A minibinder against an abasic site processing protein from Asticcacaulis

The target, an Asticcacaulis abasic site processing protein or possibly one domain of it, had this sequence: MWDAKTITVLAKNREGLVVDIEMHWGLIPATYTGFVESWEASTVNARLETVADLPSFQNAWTLKRRVIIPVETYVQKVSTGLNVFGGKPVAKKVAITRADGKPFGVAGIYDHAKTMDGPILSVASLTRHPGPRMAKVHDREPVVVDFENWRAWLDGSDEVDLSTPWADDAFELKPAR

The starting binder, 73 residues long, had this sequence: QLSAEFFRFWGLSDAQVAELQRLYRRGRYRDYERLAQELLGLEDAEDADEPEFRQVDPREARRRYLGDEDDRR

Folding the sequences together gives this model.
């Protein structure tokens, strides 16, 4: 339990109602039947550009098993290119917040697996190629969904535009701990 | 070589940036790295691949931005 990461997401339940629900962070696909601890693939993030074609994500994507992750601050380590004596790489954390101080929603996908440890719900956050400003920080950015599109995304709409990066003036960058 | 803008973002003074730039310009790369590391207070990058989300209250976010249709109270 304390080795597992969880995150609370917004998702539709079987009755069609949006609920807040805790999920294992690191998507375990429905086809997986082993132990949770034996799942070794890195599935905390799913790249929007390839998600439909990767075995780990294809079921969740095709079945439109969608979430919104409500976030105040996204923290990203940025490589400095410097090394400590002894050759160890070092980084600084950057905090990324919405410029108007409101929270933002990160799109994600989830799956349900019947593992040897029992049934589990698990989630991957979606990432994408960054816009020009974010590209100076990291080579990926979260897929942000505007509030007005949260319902449509969760309902499985194909009309939610995920192809536009977060506008350069819509977020702030600050030092983080 | 890290930019002056990068150093200022992390709170280094103009004087500190100028000294770092001077070391680099003179080919003093070991001294440049040592001073930059000392001034920046750098973290270990080895286990930092996973994103960190600092969340708002998800129930409150649902209520505020999706409305009350799912109100269970």
């Amino acid at each position: 339990m304390w080795d597992a990461k969880t995150i609370t997401v917004l998702a539709k339940n079987r009755e069609g109602l949006v609920v807040d629900i805790e999920m294992h962070w690191g998507l375990i696909p429905a086809t997986y039947t082993g132990f949770v601890e034996s799942w070794e693939a890195s599935t905390v993030n799913a790249r929007l550009e390839t998600v439909a074609d990767l075995p780990s994500f294809q079921n969740a994507w095709t079945l439109k098993r969608r979430v919104i992750i409500p976030v105040e601050t996204y923290v990203q380590k940025v490589s400095t290119g410097l090394n400590v004596f002894g050759g160890k790489p070092v980084a600084k954390k950057v905090a990324i917040t919405r410029a108007d101080g409101k929270p933002f929603g990160v799109a994600g996908i989830y799956d349900h697996a019947k593992t040897m440890d029992g049934p589990i719900l698990s989630v991957a956050s979606l990432t994408r190629h960054p816009g020009p400003r974010m590209a100076k920080v990291h080579d990926r950015e979260p897929v942000v969904v505007d509030f007005e599109n949260w319902r449509a995304w969760l309902d499985g709409s194909d009309e939610v535009d995920l192809s536009t990066p977060w506008a350069d003036d819509a977020f702030e960058l600050k030092p983080a701990r | 070589q890290l930019s002056a803008e990068f150093f200022r973002f992390w709170g280094l003074s103009d004087a500190q940036v100028a000294e770092l730039q001077r070391l680099y310009r003179r080919g003093r790369y070991r001294d440049y790295e040592r001073l930059a590391q000392e001034l920046l207070g750098l973290e270990d990058a080895e286990d930092a691949d996973e994103p960190e989300f600092r969340q708002v209250d998800p129930r409150e976010a649902r209520r505020r931005y999706l409305g009350d249709e799912d109100d269970r109270r």

The site stretched across several target strands and loops. The binder's first helix lay against target Lys92, Val94 and Pro175, and a long binder loop ran past target Lys77 and Ala91. A short binder strand paired with the target between Glu72 and Val75, and the fourth helix covered target Val18 and Trp150. All structures and binding effects described here came from computation rather than measurement. Each candidate carried substitutions in the current lead, initially the starting binder.

The first candidate combined Ala36Leu and Asp70Phe. Binder Ala36, in the third helix, had grazed target Leu82, while Asp70, in the tail, had brushed target Leu17 and Val18. It was predicted to underperform the current lead and was dropped. No reliable pose emerged, so neither larger side chain could be singled out.

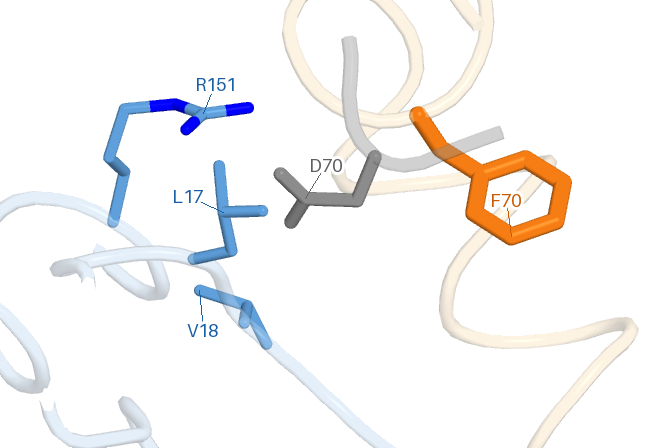
Asp70Phe beside target Leu17, Val18 and Arg151, with the old side chain gray, the new one orange and target residues blue. These views use one predicted model apiece and draw its polar contacts as dashes; only those that persist from model to model count as bonds in the text.

Glu46Ala shortened a binder loop residue that had no persistent target contact. Predicted binding moved in neither direction, and the lead stood. Ala46 hydrogen-bonded to target Lys77 through its backbone, an interaction needing no particular side chain.

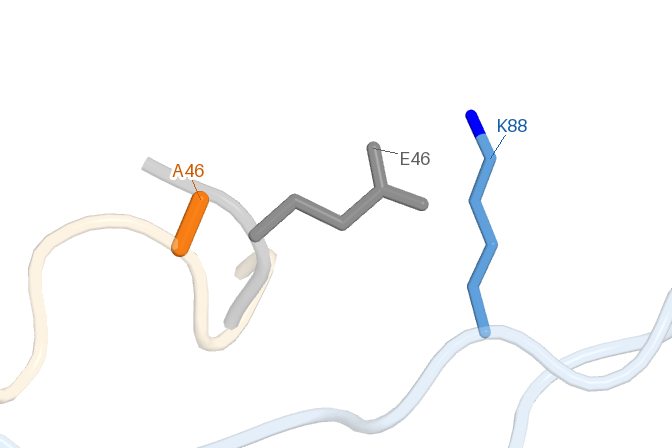
Glu46Ala near target Lys88.

Trp10Asp came paired with Pro51Trp. Binder Trp10, in the first helix, had rested on target Lys92, Lys93, Val94 and Pro175, and loop residue Pro51 on target Trp25, Val44, Asn45 and Tyr74. The modelled hold was looser than the lead's, and the pair was discarded. The pose was uncertain; a charge on nonpolar surface or bulk in a snug corner could each have been responsible.

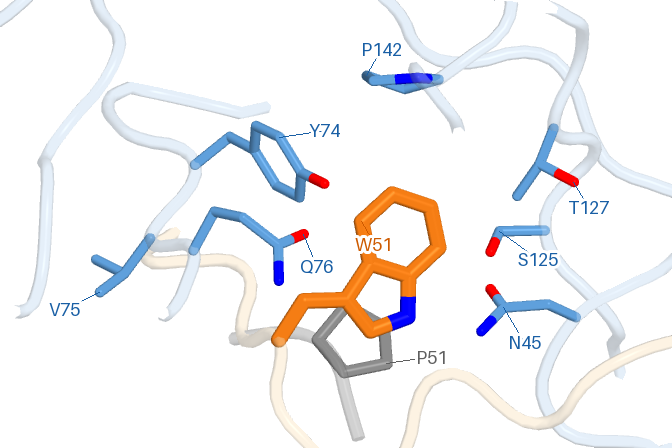
Pro51Trp among target Asn45, Tyr74, Val75 and Gln76.

Glu52Ile altered the binder strand, where Glu52 had paired its backbone with target Val75 and leaned on that residue. Predicted binding was higher, and this candidate became the current lead. Ile52 preserved the pairing and also reached target Lys77. Beta-branched residues favor strands, and isoleucine probably suited both the valine and the lysine's hydrocarbon stem. The binder's first helix also gained contacts with target Val78, Lys136 and Val137.

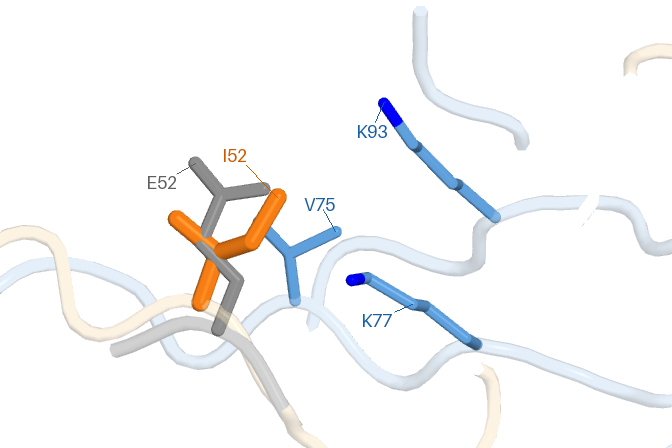
Glu52Ile beside target Val75, Lys77 and Lys93.

The next candidate joined Glu5Met to Phe53Gln. Binder Glu5 had touched target Lys136, while Phe53, on the strand, had occupied a pocket of target Ile7, Trp25, Ile69, Val71, Tyr74 and Val106. The prediction was a large impairment, and the lead was retained. No dependable pose was found. A polar amide in this hydrophobic pocket was a plausible cause, although it was not tested alone.

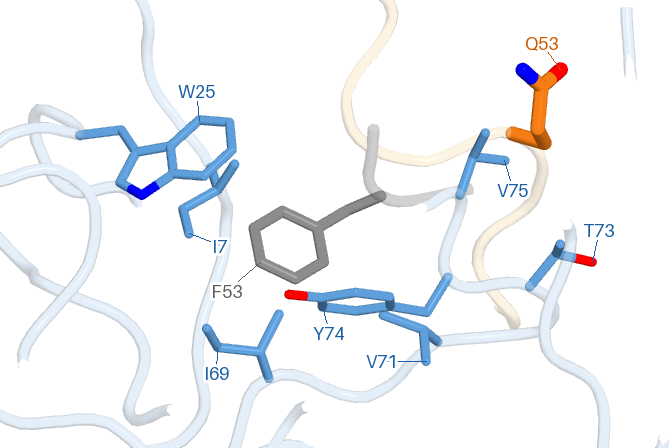
Phe53Gln, laid onto the earlier design's pose, among target Ile7, Trp25, Ile69, Val71 and Tyr74.

Gln55Asn shortened a binder strand residue whose side chain had hydrogen-bonded to the backbone of target Thr8 and Pro70. The computed verdict was an impaired binder, which was set aside. Its pose was unresolved, but the same amide, one methylene shorter, may have been unable to reach those partners.

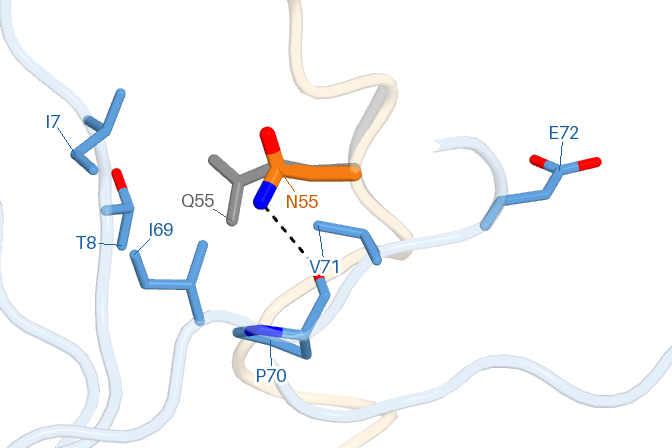
Gln55Asn near target Thr8, Pro70 and Glu72.

Leu2His was tried with Ala45Phe. Binder Leu2 had contacted target Thr80 and Leu82; loop residue Ala45 had shared a backbone hydrogen bond with target Pro89 and touched Val90 and Ala91. This binder was predicted to underperform the lead and was not kept. His2 bonded to the backbone of target Thr80, and Phe45 lay on target Ser79, Pro89 and Ala91 without the backbone bond. The first helix lost target Val78, Lys136 and Val137, suggesting that one substitution or both had displaced it.

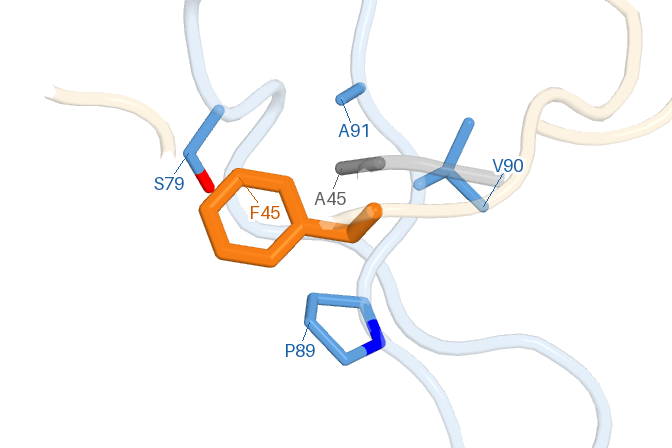
Ala45Phe against target Ser79, Pro89, Val90 and Ala91.

Glu5Asp and Ala45Val revisited the binder residues beside target Lys136 and target Pro89 to Ala91, respectively. Predicted binding moved upward, and both entered the current lead. Asp5 stayed against target Lys136, while Val45 gave up the Pro89 bond and nestled among target Lys77, Ala91 and Lys93. A compact branched side chain may have fitted between the lysine stems, though the credit could not be divided.

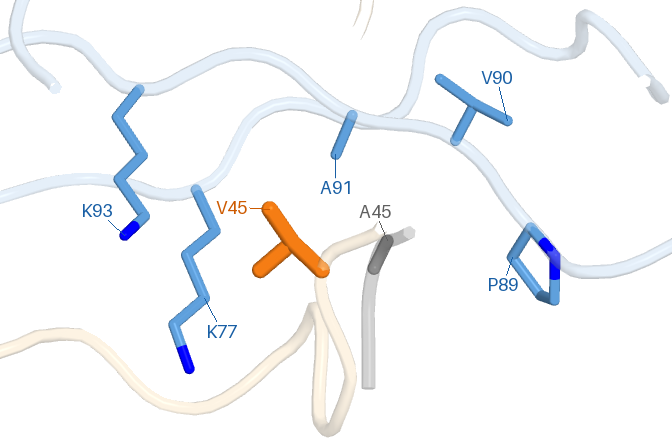
Ala45Val among target Lys77, Pro89, Ala91 and Lys93.

Trp10Phe changed the binder ring lying on target Lys92, Lys93, Val94 and Pro175. The modelled hold was firmer, making this the current lead. Phe10 kept all but Val94, so the smaller ring perhaps seated more easily while remaining nonpolar. Farther away, binder Asp47 gained a salt bridge to target Lys5, and binder Asp49 a hydrogen bond to target Ser42.

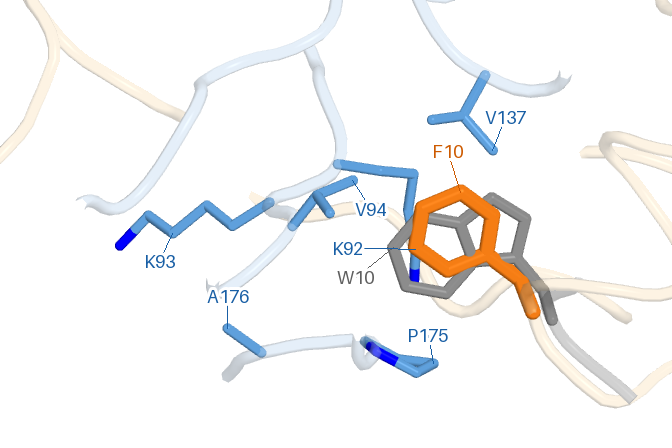
Trp10Phe beside target Lys92, Lys93, Val94 and Pro175.

Asp5Glu accompanied Leu42Phe. Binder Asp5 had touched target Lys136, and loop residue Leu42 had sat among target Leu82, Val90 and Lys92. Predicted binding was lower, so the lead was unchanged. Glu5 kept its partner, but Phe42 exchanged the leucine's neighbors for target Val84, and the binder loop lost bonds to target Lys5 and Lys77. The ring may have been too large, although the reversal at position 5 could also have contributed.

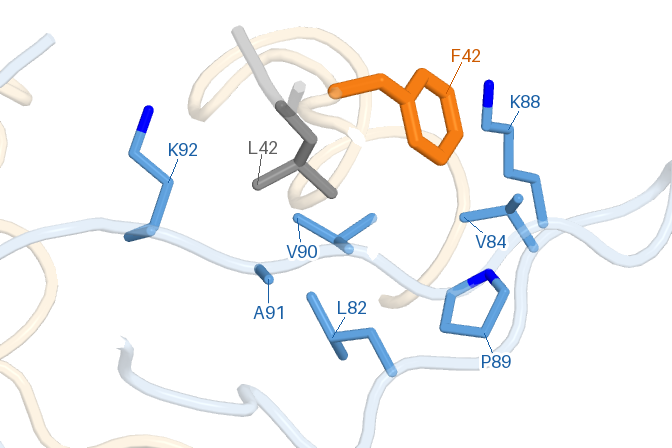
Leu42Phe near target Leu82, Val84, Val90 and Lys92.

Another candidate carried Glu33Val and Phe53His. Binder Glu33, in the third helix, had met target Leu82, and Phe53 had filled the pocket around target Ile7 and Trp25. A large impairment was predicted, and neither was adopted. Val33 still met target Leu82, but His53 retained only target Ile7, Trp25 and Val71. A smaller, more polar ring apparently filled the pocket poorly.

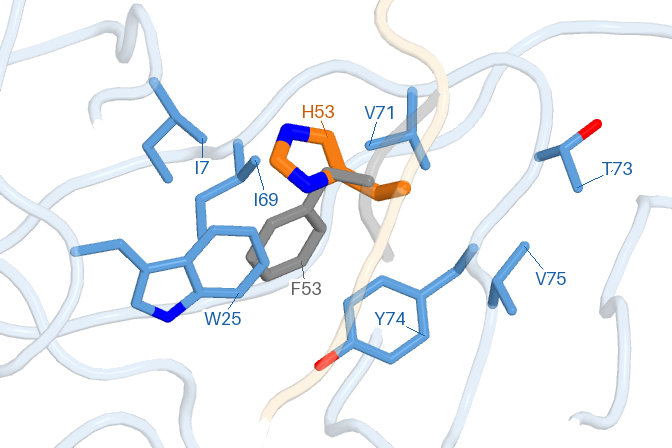
Phe53His among target Ile7, Trp25, Ile69, Val71 and Tyr74.

Phe53Thr changed that pocket residue alone. The computed verdict was a severely impaired binder, and the lead stood. Thr53 touched target Trp25, Val71 and Tyr74 but not Ile7, Ile69 or Val106. Threonine suits strands, so lost hydrophobic volume was the likelier explanation, consistent with the glutamine and histidine candidates.

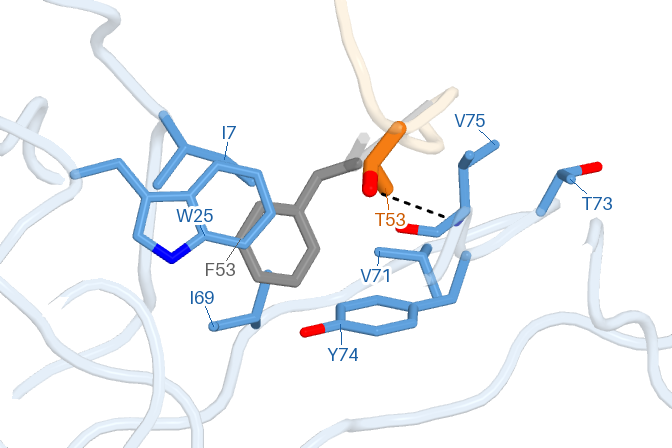
Phe53Thr among target Ile7, Trp25, Ile69, Val71 and Tyr74.

Asp44Gln and Asp47His removed acids from the binder loop. Asp44 had skimmed target Val90; Asp47 had formed a salt bridge with target Lys5 and a backbone hydrogen bond to target Lys77. This binder was predicted to outperform the current lead and replaced it. Gln44 reached target Lys88, His47 kept the backbone bond without the salt bridge, and binder Val45 paired with target Pro89. Less repulsion within this acidic loop may have helped.

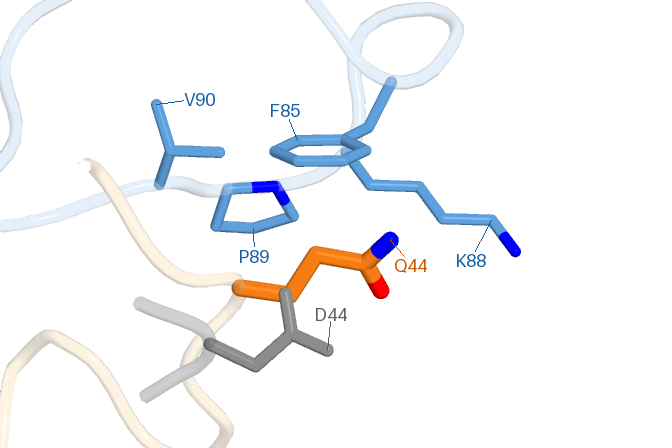
Asp44Gln near target Phe85, Lys88, Pro89 and Val90.

Leu66Val was combined with Asp68Asn. Binder Leu66, in the fourth helix, had contacted target Val18, Trp150 and Arg151, while Asp68 had no regular partner. Predicted binding showed no clear shift, and the pair was left behind. Val66 lost target Arg151, whereas Asn68 touched target Leu17 and hydrogen-bonded to target Arg151 and the Val18 backbone. Loss and gain may have cancelled.

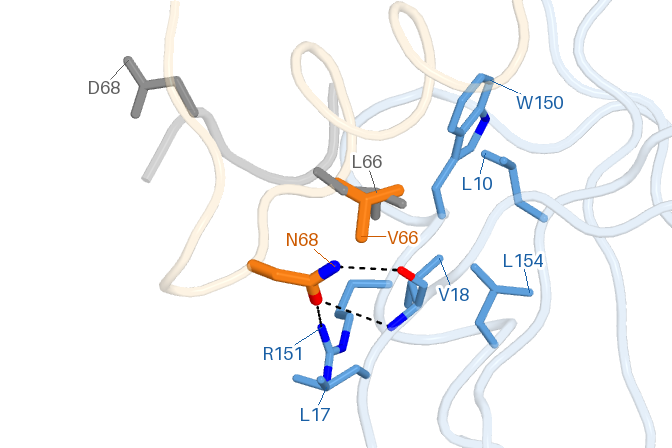
Leu66Val and Asp68Asn near target Leu17, Val18, Trp150 and Arg151.

Val17Ile enlarged a residue of the binder's second helix that made no lasting target contact. The modelled hold was neither firmer nor looser, and the lead remained. Ile17 likewise stayed clear of the target, which probably explained the indifference.

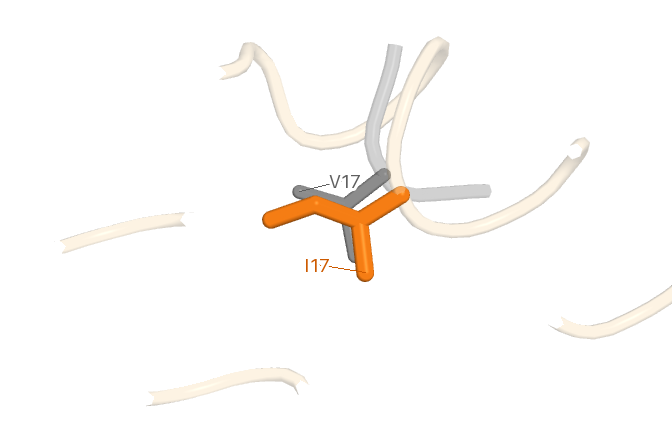
Val17Ile, with no target residue close enough to be drawn.

Ala4Pro came with Glu33Asp. Binder Ala4 had stood clear of the target, and Glu33 had touched target Leu82 and Asn83. Predicted binding was steady, and neither was carried forward. Pro4 gained no partner, while Asp33 kept only target Leu82. Proline is often tolerated at the start of a helix, and the Asn83 contact seemed dispensable.

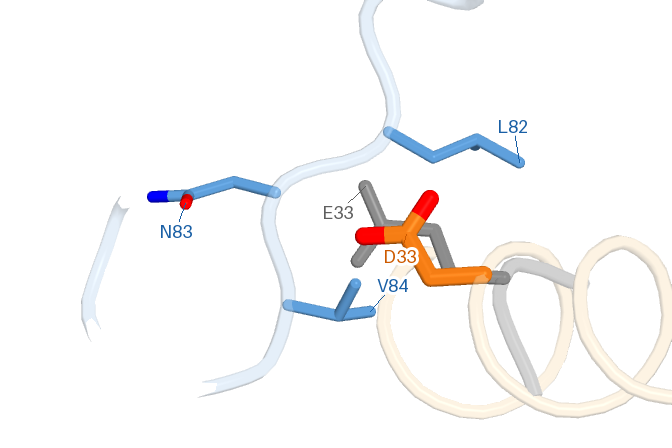
Glu33Asp beside target Leu82, Asn83 and Val84.

Leu42Ala was paired with Asp68Asn. Binder Leu42 now lay among target Thr80, Leu82, Val90 and Lys92, and Asp68 still lacked a partner. The prediction was an improvement, and both joined the current lead. Ala42 sat against target Val90, Ala91 and Lys92, and binder Phe10 gained target Val78. Asn68 made no stable contact this time. The smaller residue at 42 may have allowed closer seating, but it was never isolated.

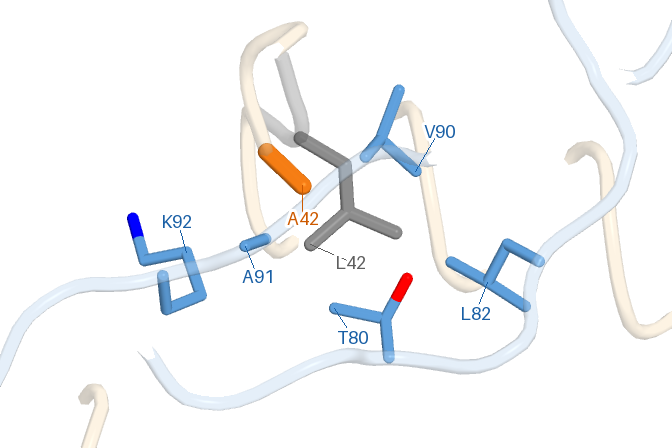
Leu42Ala near target Thr80, Leu82, Val90, Ala91 and Lys92.

Glu50Met replaced a binder loop residue that had formed a salt bridge with target Lys5, touched target Trp25 and Val44, and bonded through its backbone to target Lys77. The computed verdict was an equivalent binder, so the lead was kept. Met50 retained these neighbors and added target Trp2, perhaps trading the salt bridge for nonpolar contact of similar worth.

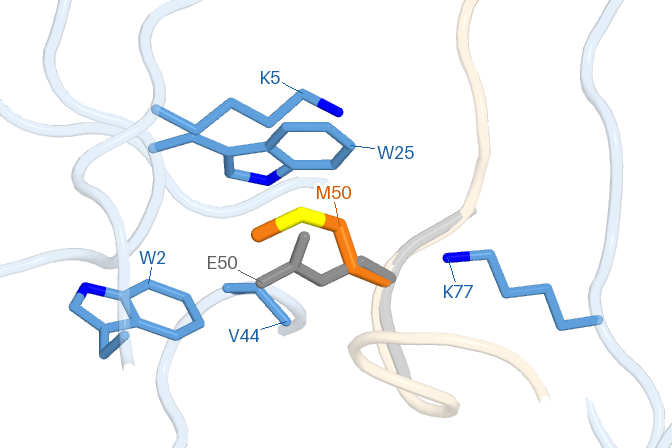
Glu50Met among target Trp2, Lys5, Trp25, Val44 and Lys77.

The best design carried Glu5Asp, Trp10Phe, Leu42Ala, Asp44Gln, Ala45Val, Asp47His, Glu52Ile and Asp68Asn. It was predicted to bind far better than the starting binder, with a confidently modelled interface, and had this sequence: QLSADFFRFFGLSDAQVAELQRLYRRGRYRDYERLAQELLGAEQVEHADEPIFRQVDPREARRRYLGNEDDRR

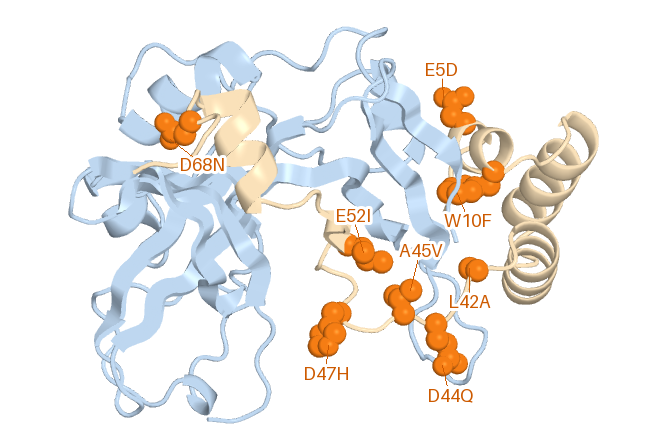
The final complex, with the target pale blue, the binder pale orange and side chains differing from the start as orange spheres.

The predictions favored a binder anchored by its short strand: isoleucine at 52 over target Val75 and Lys77, phenylalanine at 53 in the pocket of target Ile7, Trp25 and Tyr74, and glutamine at 55 reaching the backbone of target Thr8 and Pro70. Smaller, more polar residues at 53 accompanied the largest predicted losses, and shortening 55 was also unfavorable.

On one flank, the predictions preferred phenylalanine to tryptophan at binder position 10, against target Lys92 and Pro175. On the other, binder Arg62, Tyr65 and Leu66 covered target Val18, Asp20 and Trp150, though their individual worth was not established. In the long loop, the evidence came mostly from paired substitutions and favored small nonpolar residues at 42 and 45, uncharged ones at 44 and 47, and the avoidance of bulky rings at 42, 45 and 51.